Engineer: The target is a bacterial putative restriction endonuclease domain-containing protein, possibly just one domain: MADAIEIDNTEEKRKFTYADYLKWEGPERYQLIKGEAYMMASPSVEHQAILRELTIHFGSWLRGKPCQVFSAPLDVRLFPKKDNSDDTVVQPDLLVVCDKSKLAKNSINGAPELVVEILSPSNTHKELFLKFQYYLEAGVKEYWIINPESKHVLVHLFEDGHITSALYKENAAISVSVLPGLVINLGEIW

The starting nanobody is: QVQLVESGGGSVQAGGSLRLSCAASGQTSSIYLMGWFRQAPGKEREGVAALLTSVDYTYYADSVKGRFTVSLDNAKNTVYLQMNSLKPEDTALYYCAASTNFFFVPGAPSSYNYWGQGTQVTVSA

Structure prediction before any mutation:
């Protein structure tokens, strides 16, 4: 995922906005979480293979349907502001948007209905907890955390002020709550 | 390292109340999830209630919803379980648990990497 980047000395620690983010150049990808920049690690072959299979399963099922699936890289502005002064920009590995008003030219403006994060060795528990907090706050309805090492998937459902969580093992079938009728057989993504 | 010490267990008649406490010490700033579990003789350990330490969200098992309340005193690093309207089936050894690992299911024991020694709750008919 990403490590924290501090451009700080004692008095010059900066909080970045989406406006600042848009000016950055180079091959590195970053996330902003409440103004702090996190450089994203390059994904492994295993990470990309899981993402590929998920994209196939979601994309095939969604053909001809109103919701759309996207995969990184793609900016998601969780709390967008018209003047680009918002400070939280993430790039989930895979996301589903059903509300087309969130689709902008170069970003998703607002919470996707579903977000999938595929863990990498560089993820920290602090980073994952912050993302959980902000996905919940922004209005994400379904949040998957995929652990390639254990071949487990943790699903959090954020419904009507409740959090329901379930752990799915290597060969389990997951019914996608925000996409009724779609079942992902995990044995097909590893 | 994190240490957890429970207190407040005891015996009570059905319909009564008890309040359990769990004081956390050590590197408590890394704790993201605290919870209560229970285990009756011959049964598996089951999740009772849990909370996230920095987000106002709680989990309750269906069997205790409306009767039990979990809360946290951050200043004292202490989680509480207020148990009201107790029933004989609530009789169990109650464990406090904490997690520094974000990959969690609040009701699942595997989500927790620190455990207390347990405090007995006995509810007589």
């Amino acid at each position: 995922m990403a490590d924290a980047i501090e451009i700080d000395n004692t008095e010059e620690k900066r909080k970045f906005t989406y406006a600042d983010y848009l000016k950055w150049e180079g091959p590195e990808r970053y996330q902003l979480i409440k103004g702090e920049a996190y450089m994203m690690a390059s994904p492994s072959v295993e990470h990309q293979a899981i993402l590929r299979e998920l994209t196939i399963h979601f994309g095939s099922w969604l053909r001809g349907k109103p919701c759309q699936v996207f995969s990184a890289p793609l900016d998601v502005r969780l709390f967008p502001k018209k003047d680009n002064s918002d400070d939280t920009v993430v790039q989930p590995d895979l996301l589903v948007v059903c509300d087309k008003s969130k689709l902008a030219k170069n970003s998703i403006n607002g919470a996707p209905e579903l977000v999938v994060e595929i863990l990498s060795p560089s993820n920290t528990h602090k980073e994952l907890f912050l993302k959980f907090q902000y996905y919940l706050e922004a209005g994400v309805k379904e949040y998957w955390i995929i652990n390639p090492e254990s071949k487990h998937v943790l699903v959090h459902l954020f419904e009507d002020g409740h959090i329901t969580s379930a752990l799915y093992k290597e060969n389990a079938a997951i019914s996608v709550s925000v996409l009724p009728g779609l079942v992902i057989n995990l044995g097909e993504i590893w | 390292q994190v240490q957890l010490v429970e207190s407040g267990g005891g015996s009570v008649q059905a319909g009564g109340s008890l309040r359990l406490s769990c004081a956390a010490s050590g590197q408590t700033s890394s704790i993201y999830l605290m919870g209560w579990f229970r285990q009756a003789p011959g049964k598996e350990r089951e999740g009772v209630a849990a909370l996230l330490t920095s987000v106002d969200y709680t989990y309750y098992a269906d069997s205790v919803k409306g009767r039990f309340t979990v809360s946290l005193d951050n200043a004292k690093n202490t989680v509480y379980l207020q148990m009201n309207s107790l029933k004989p089936e609530d009789t169990a050894l109650y464990y406090c648990a904490a997690s520094t690992n974000f990959f969690f299911v609040p009701g699942a024991p595997s989500s927790y990497n620190y455990w207390g020694q347990g405090t007995q709750v006995t509810v007589s008919a």

How does it sit?

Analyst: It has no reliable placement. All structures and binding outcomes here are computed, not measured. Numbering runs sequentially along each chain.

Engineer: What does serine in place of the binder's Tyr32, in CDR1, do?

Analyst: The variant ranks lower than the start. Neither has a dependable pose, so contacts cannot say why.

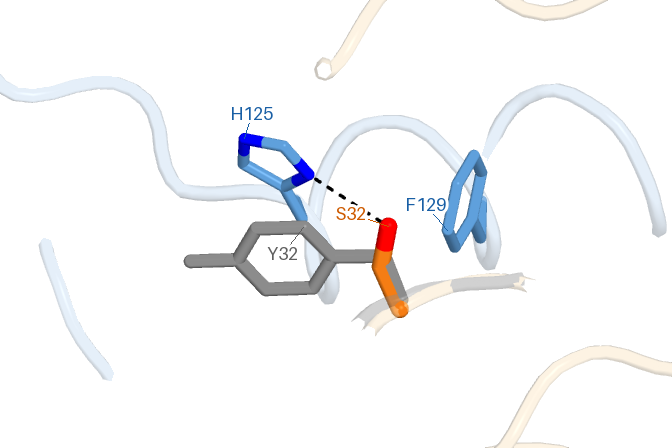
Serine (orange) in place of Tyr32 (gray, overlaid on the new pose), with target His125 and Phe129 (blue). Dashes in these pictures mark polar contacts in a single prediction; a bond that most other predictions lack is treated as absent in the text.

Engineer: And aspartate in place of Leu52 and arginine in place of Ser54 in CDR2, with tryptophan in place of Phe104 in CDR3?

Analyst: Together they underperform in silico. Placement stays uncertain, and no single mutation can be blamed.

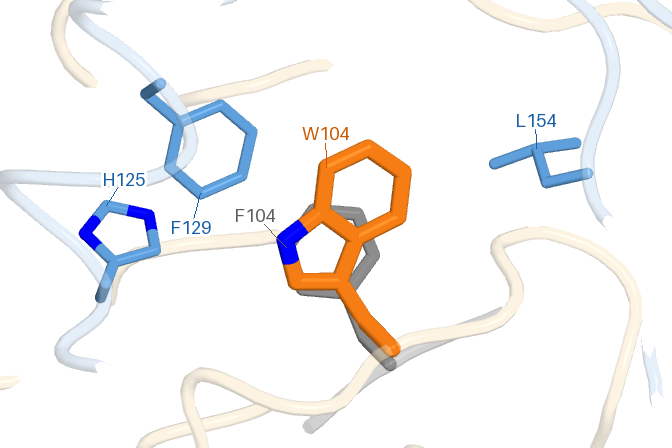
Tryptophan in place of Phe104, old binder overlaid, with target His125, Phe129 and Leu154.

Engineer: Within CDR3, what about leucine in place of Asn101, tryptophan in place of Phe102 and valine in place of Phe103?

Analyst: That scores below the start, again without trustworthy contacts to explain it.

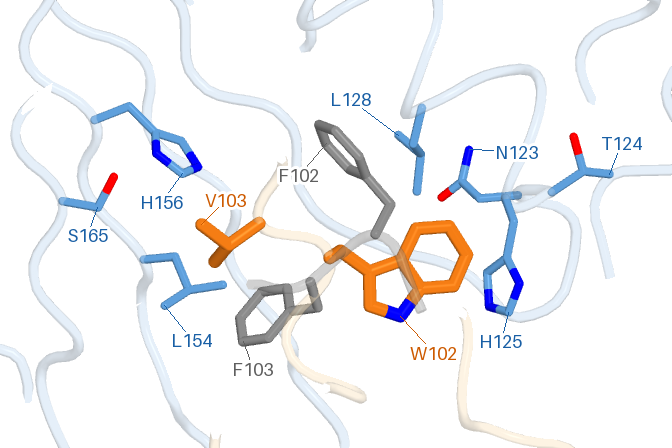
Tryptophan and valine in place of Phe102 and Phe103, with target His125, Leu128 and Leu154.

Engineer: Histidine in place of Tyr32?

Analyst: It ranks lower too. Keeping a ring there does not settle the pose.

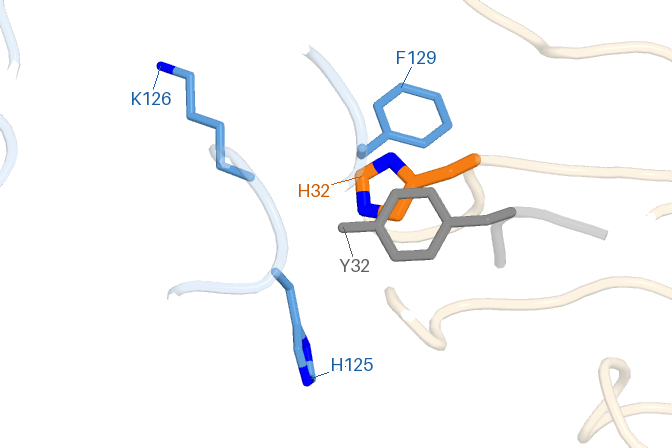
Histidine in place of Tyr32, with target His125, Lys126 and Phe129.

Engineer: Threonine in place of Tyr57, in CDR2?

Analyst: This outperforms the start in silico and becomes the working design. A credible pose appears, with Thr57 against target Leu136, Gly161, His162 and Ile163. The shorter side chain may let CDR2 approach the target's strand.

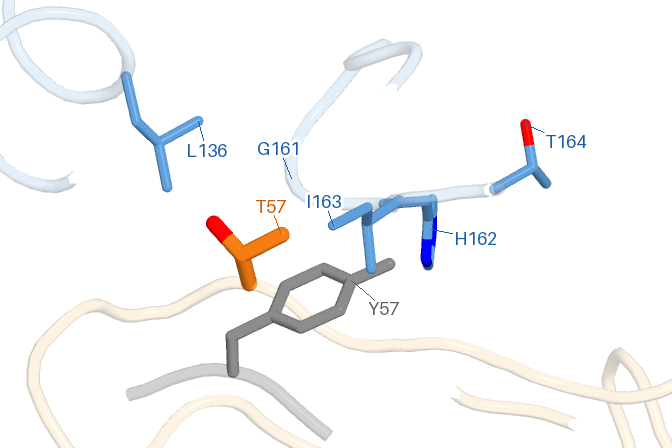
Threonine in place of Tyr57, with target Leu136, Gly161, His162 and Ile163.

Engineer: What about tyrosine in place of Phe102?

Analyst: Phe102 lies against Leu128, Phe129 and Phe132 on a target helix. The variant ranks about level and is not kept. Tyrosine meets target Leu119, Leu128 and Ile145, perhaps an even trade of hydrophobic partners.

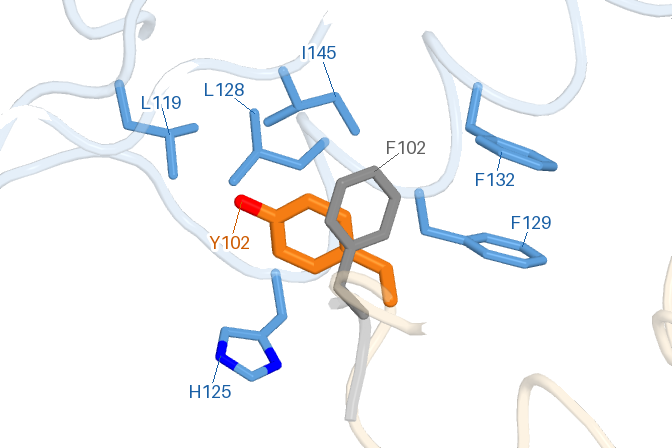
Tyrosine in place of Phe102, with target Leu119, Leu128, Phe129, Phe132 and Ile145.

Engineer: Methionine in place of Pro106, in CDR3?

Analyst: Pro106 rests on target Ile163. The variant scores far below the working design and loses its defined pose. Proline's rigid ring may hold the loop in a shape that flexible methionine cannot maintain.

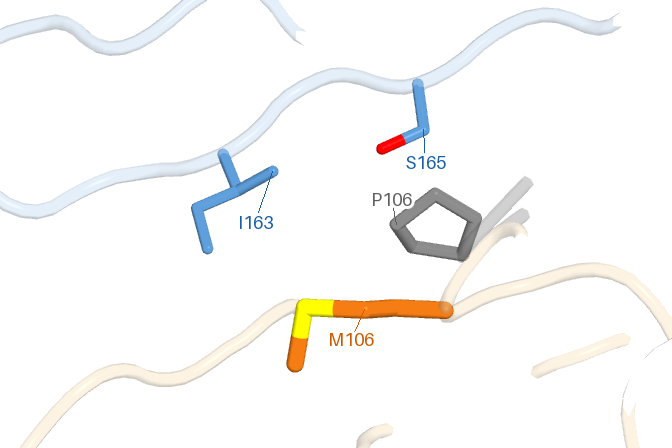
Methionine in place of Pro106, with target Ile163 and Ser165.

Engineer: Aspartate in place of Tyr32, glycine in place of Phe103 and methionine in place of Phe104?

Analyst: Tyr32 touches target Phe129; Phe103 covers target Leu119, Ile145, Asn147, Leu154 and Leu167; Phe104 meets target Phe132 and His156. The combination ranks far lower, with no reliable placement. Stripping three rings from a largely hydrophobic interface probably costs too much packing.

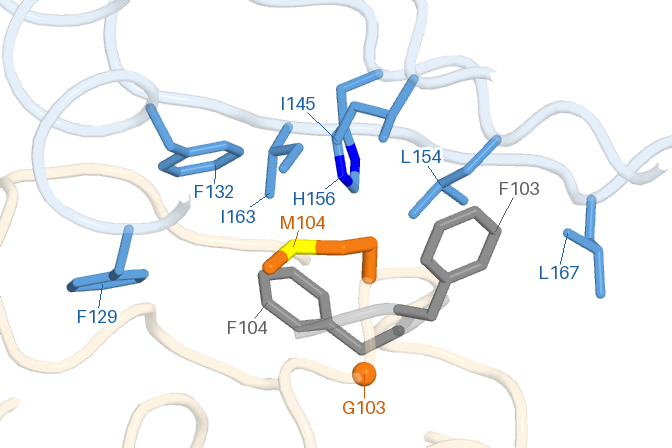
Glycine and methionine in place of Phe103 and Phe104, overlaid on the earlier pose, with target Phe132, Ile145, Leu154 and His156.

Engineer: How about tryptophan in place of Phe102, methionine in place of Phe103 and alanine in place of Val105?

Analyst: The phenylalanines cover the helix and strands as before, and Val105 touches target Ser165 and Ala166. This underperforms heavily in silico. The pose becomes uncertain, suggesting that CDR3 needs shape as well as hydrophobicity.

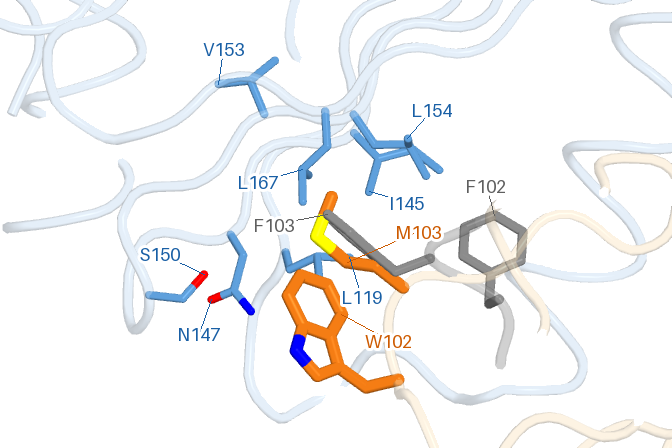
Tryptophan and methionine in place of Phe102 and Phe103, with target Leu119, Ile145, Leu154 and Leu167.

Engineer: Leucine in place of Tyr32, tyrosine in place of Phe102 and tryptophan in place of Phe103?

Analyst: Beforehand, Tyr32 and Phe102 share target Phe129, while Phe103 lies across the strands. The variant ranks far higher, and all three mutations join Thr57 in the working design.

Leu32 touches target Phe129 and Phe132, and Tyr102 meets target Leu119, His125 and Leu128. Trp103 keeps target Ile145, Asn147, Leu154 and Leu167, exchanging Leu119 for His152. Elsewhere, Phe104 gains target Ile163, and Ser54 takes over target Gln133 from Val55. The broader indole may cover the strands better, though the gain belongs to the set.

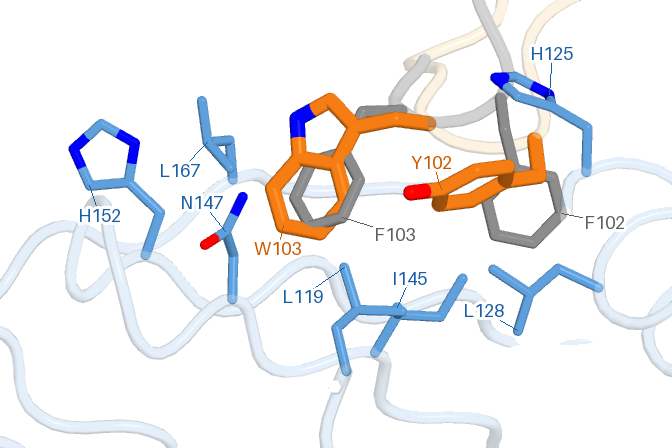
Tyrosine and tryptophan in place of Phe102 and Phe103, with target Leu119, His125, Ile145 and His152.

Engineer: Then valine in place of Leu52, tryptophan in place of Tyr102 and methionine in place of Trp103?

Analyst: Leu52 contacts target Phe132 and Leu136, and the aromatics sit as just described. This scores below the working design. Val52 retains only target Phe132, Trp102 meets target Leu119, Leu128 and Ile145, and Met103 reaches only target Leu154. Thinner packing at binder positions 52 and 103 is a plausible cause.

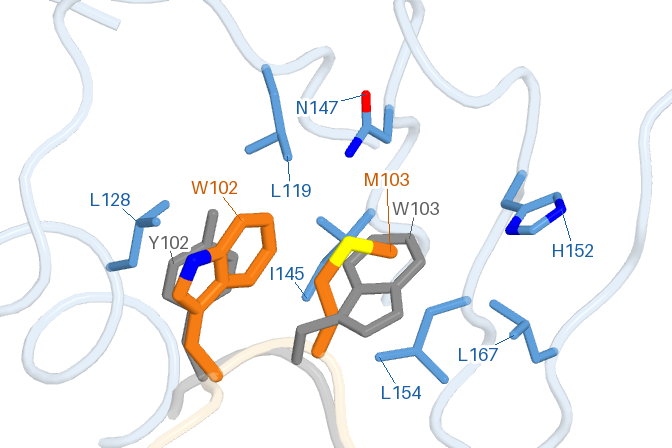
Tryptophan and methionine in place of Tyr102 and Trp103, with target Leu119, Leu128, Ile145 and Leu154.

Engineer: Isoleucine in place of Thr100, in CDR3?

Analyst: Thr100 only grazes target His125. The ranking is essentially unchanged, so threonine stays. Ile100 hydrogen-bonds to that histidine through its backbone, so the side chain may matter little.

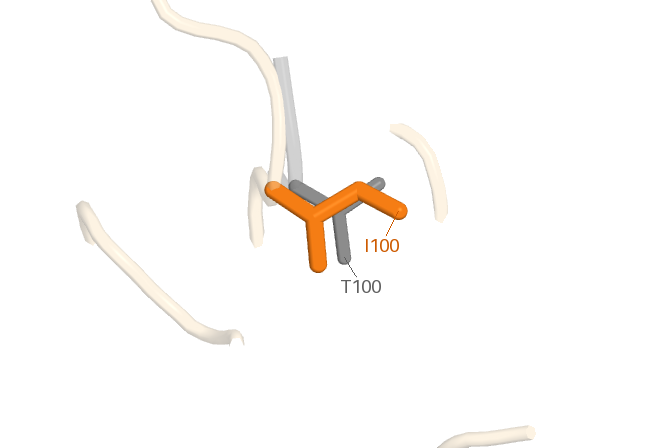
Isoleucine in place of Thr100, with no target residue near enough to draw.

Engineer: What of isoleucine in place of Val55, glycine in place of Thr58 and tyrosine in place of Phe104?

Analyst: In CDR2, Val55 touches target Leu136 and Glu137. Thr58 pairs backbone to backbone with target Gly161 and Ile163, with further hydrogen bonds to Gly161's backbone and His162. Phe104 sits among target Phe132, His156 and Ile163.

The variant ranks far lower and cannot be placed reliably. Glycine may loosen the strand pairing, or tyrosine's hydroxyl may fit poorly; their effects are not separated.

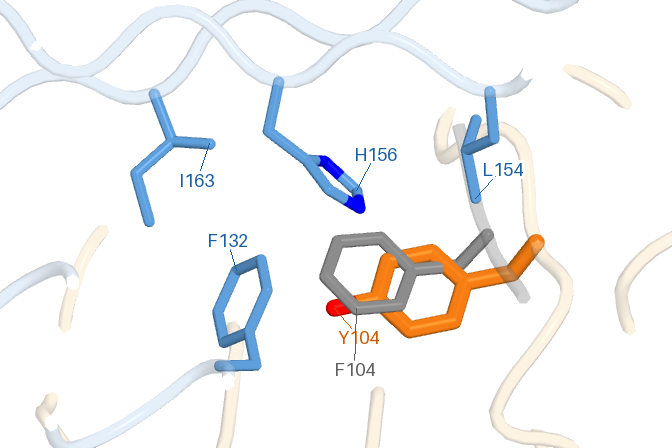
Tyrosine in place of Phe104, with target Phe132, Leu154, His156 and Ile163.

Engineer: And threonine in place of Val55, beside target Leu136 and Glu137?

Analyst: It scores above the working design and is carried forward. Thr55 keeps only the Leu136 contact, so added packing there is not the explanation. A similarly shaped but more polar side chain may suit a spot near glutamate.

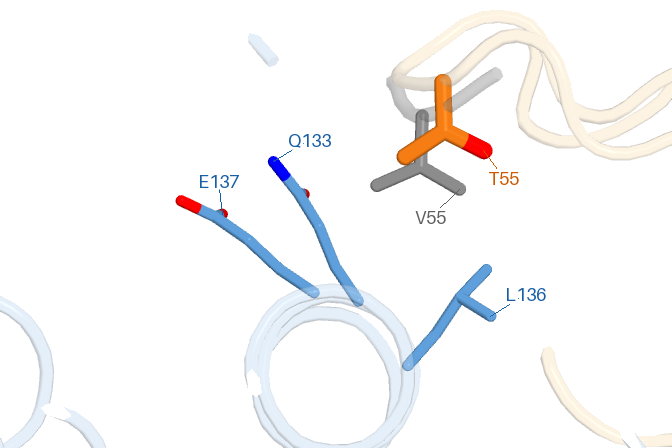
Threonine in place of Val55, with target Gln133, Leu136 and Glu137.

Engineer: Leucine in place of Phe104, which contacts target Phe132, His156 and Ile163?

Analyst: That mutation alone underperforms by a wide margin in silico, leaving no dependable pose. Leucine is still hydrophobic, so the ring's size and flat face probably matter.

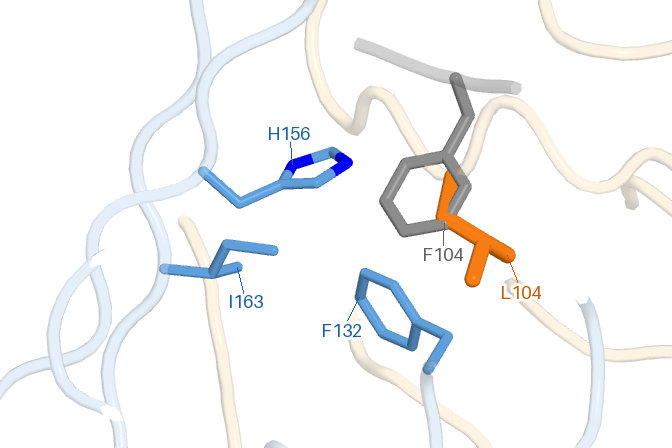
Leucine in place of Phe104, overlaid on the earlier pose, with target Phe132, His156 and Ile163.

Engineer: Isoleucine in place of both Leu32 and Tyr59, with asparagine in place of Pro106?

Analyst: Leu32 now touches just target Phe129. CDR2's Tyr59 brushes target Ile163, where Pro106 also rests. The variant scores far below the working design, and its placement is unclear. Losing proline could suffice, given the earlier methionine result, but the isoleucines may contribute.

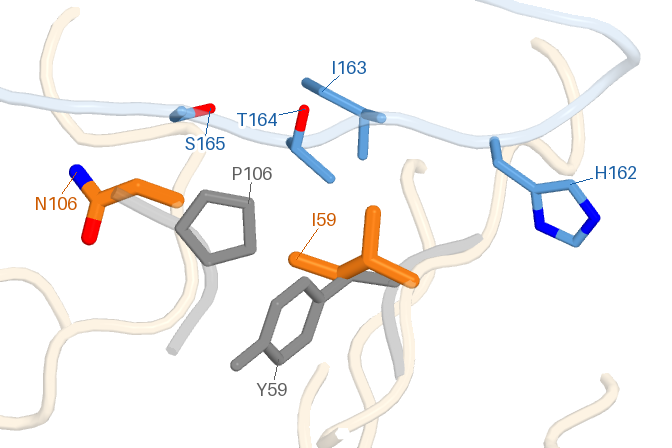
Isoleucine and asparagine in place of Tyr59 and Pro106, with target His162, Ile163 and Ser165.

Engineer: Isoleucine in place of Leu52?

Analyst: At this stage Leu52 reaches only target Phe132. The variant ranks higher and is kept. Ile52 touches both target Phe132 and Leu136, so branching nearer the backbone, without valine's loss of size, may fit the helix better.

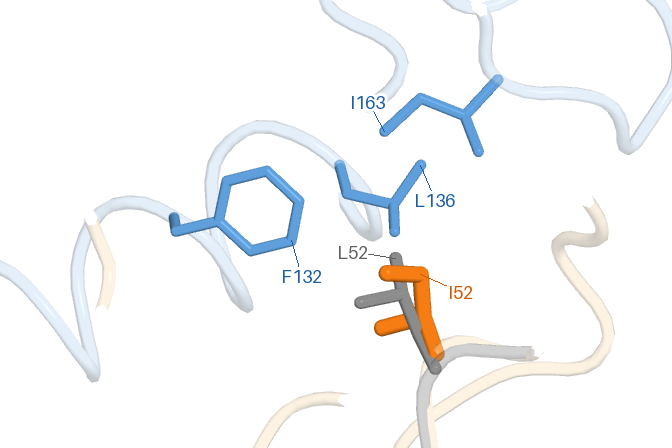
Isoleucine in place of Leu52, with target Phe132, Leu136 and Ile163.

Engineer: Which design is best overall?

Analyst: The one carrying Leu32, Ile52, Thr55, Thr57, Tyr102 and Trp103. It ranks far higher than the start, with a confidently predicted interface: QVQLVESGGGSVQAGGSLRLSCAASGQTSSILLMGWFRQAPGKEREGVAALITSTDTTYYADSVKGRFTVSLDNAKNTVYLQMNSLKPEDTALYYCAASTNYWFVPGAPSSYNYWGQGTQVTVSA

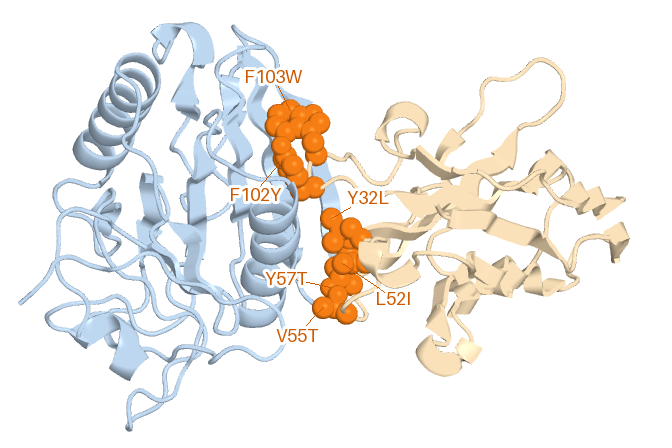
The final complex, with target pale blue, binder pale orange and side chains differing from the start as orange spheres.

Engineer: What does this target want from a binder?

Analyst: The predictions favor an aromatic CDR3: tryptophan at 103 across the target's strands around Ile145 and Leu154, phenylalanine at 104 against target Phe132, His156 and Ile163, and tyrosine at 102, although alone it only matches phenylalanine. Proline at 106 likely supports that loop.

Against the target helix bearing Phe129, Phe132 and Leu136, they favor medium aliphatic side chains, Leu32 and Ile52. In CDR2 they favor compact, polar threonines at 55 and 57, with Thr58 pairing along target Gly161 to Ile163. They disfavor bulky tyrosine at 57, serine or histidine at 32 in the starting design, replacing Phe104 or Pro106, and combinations that remove the ring at 103.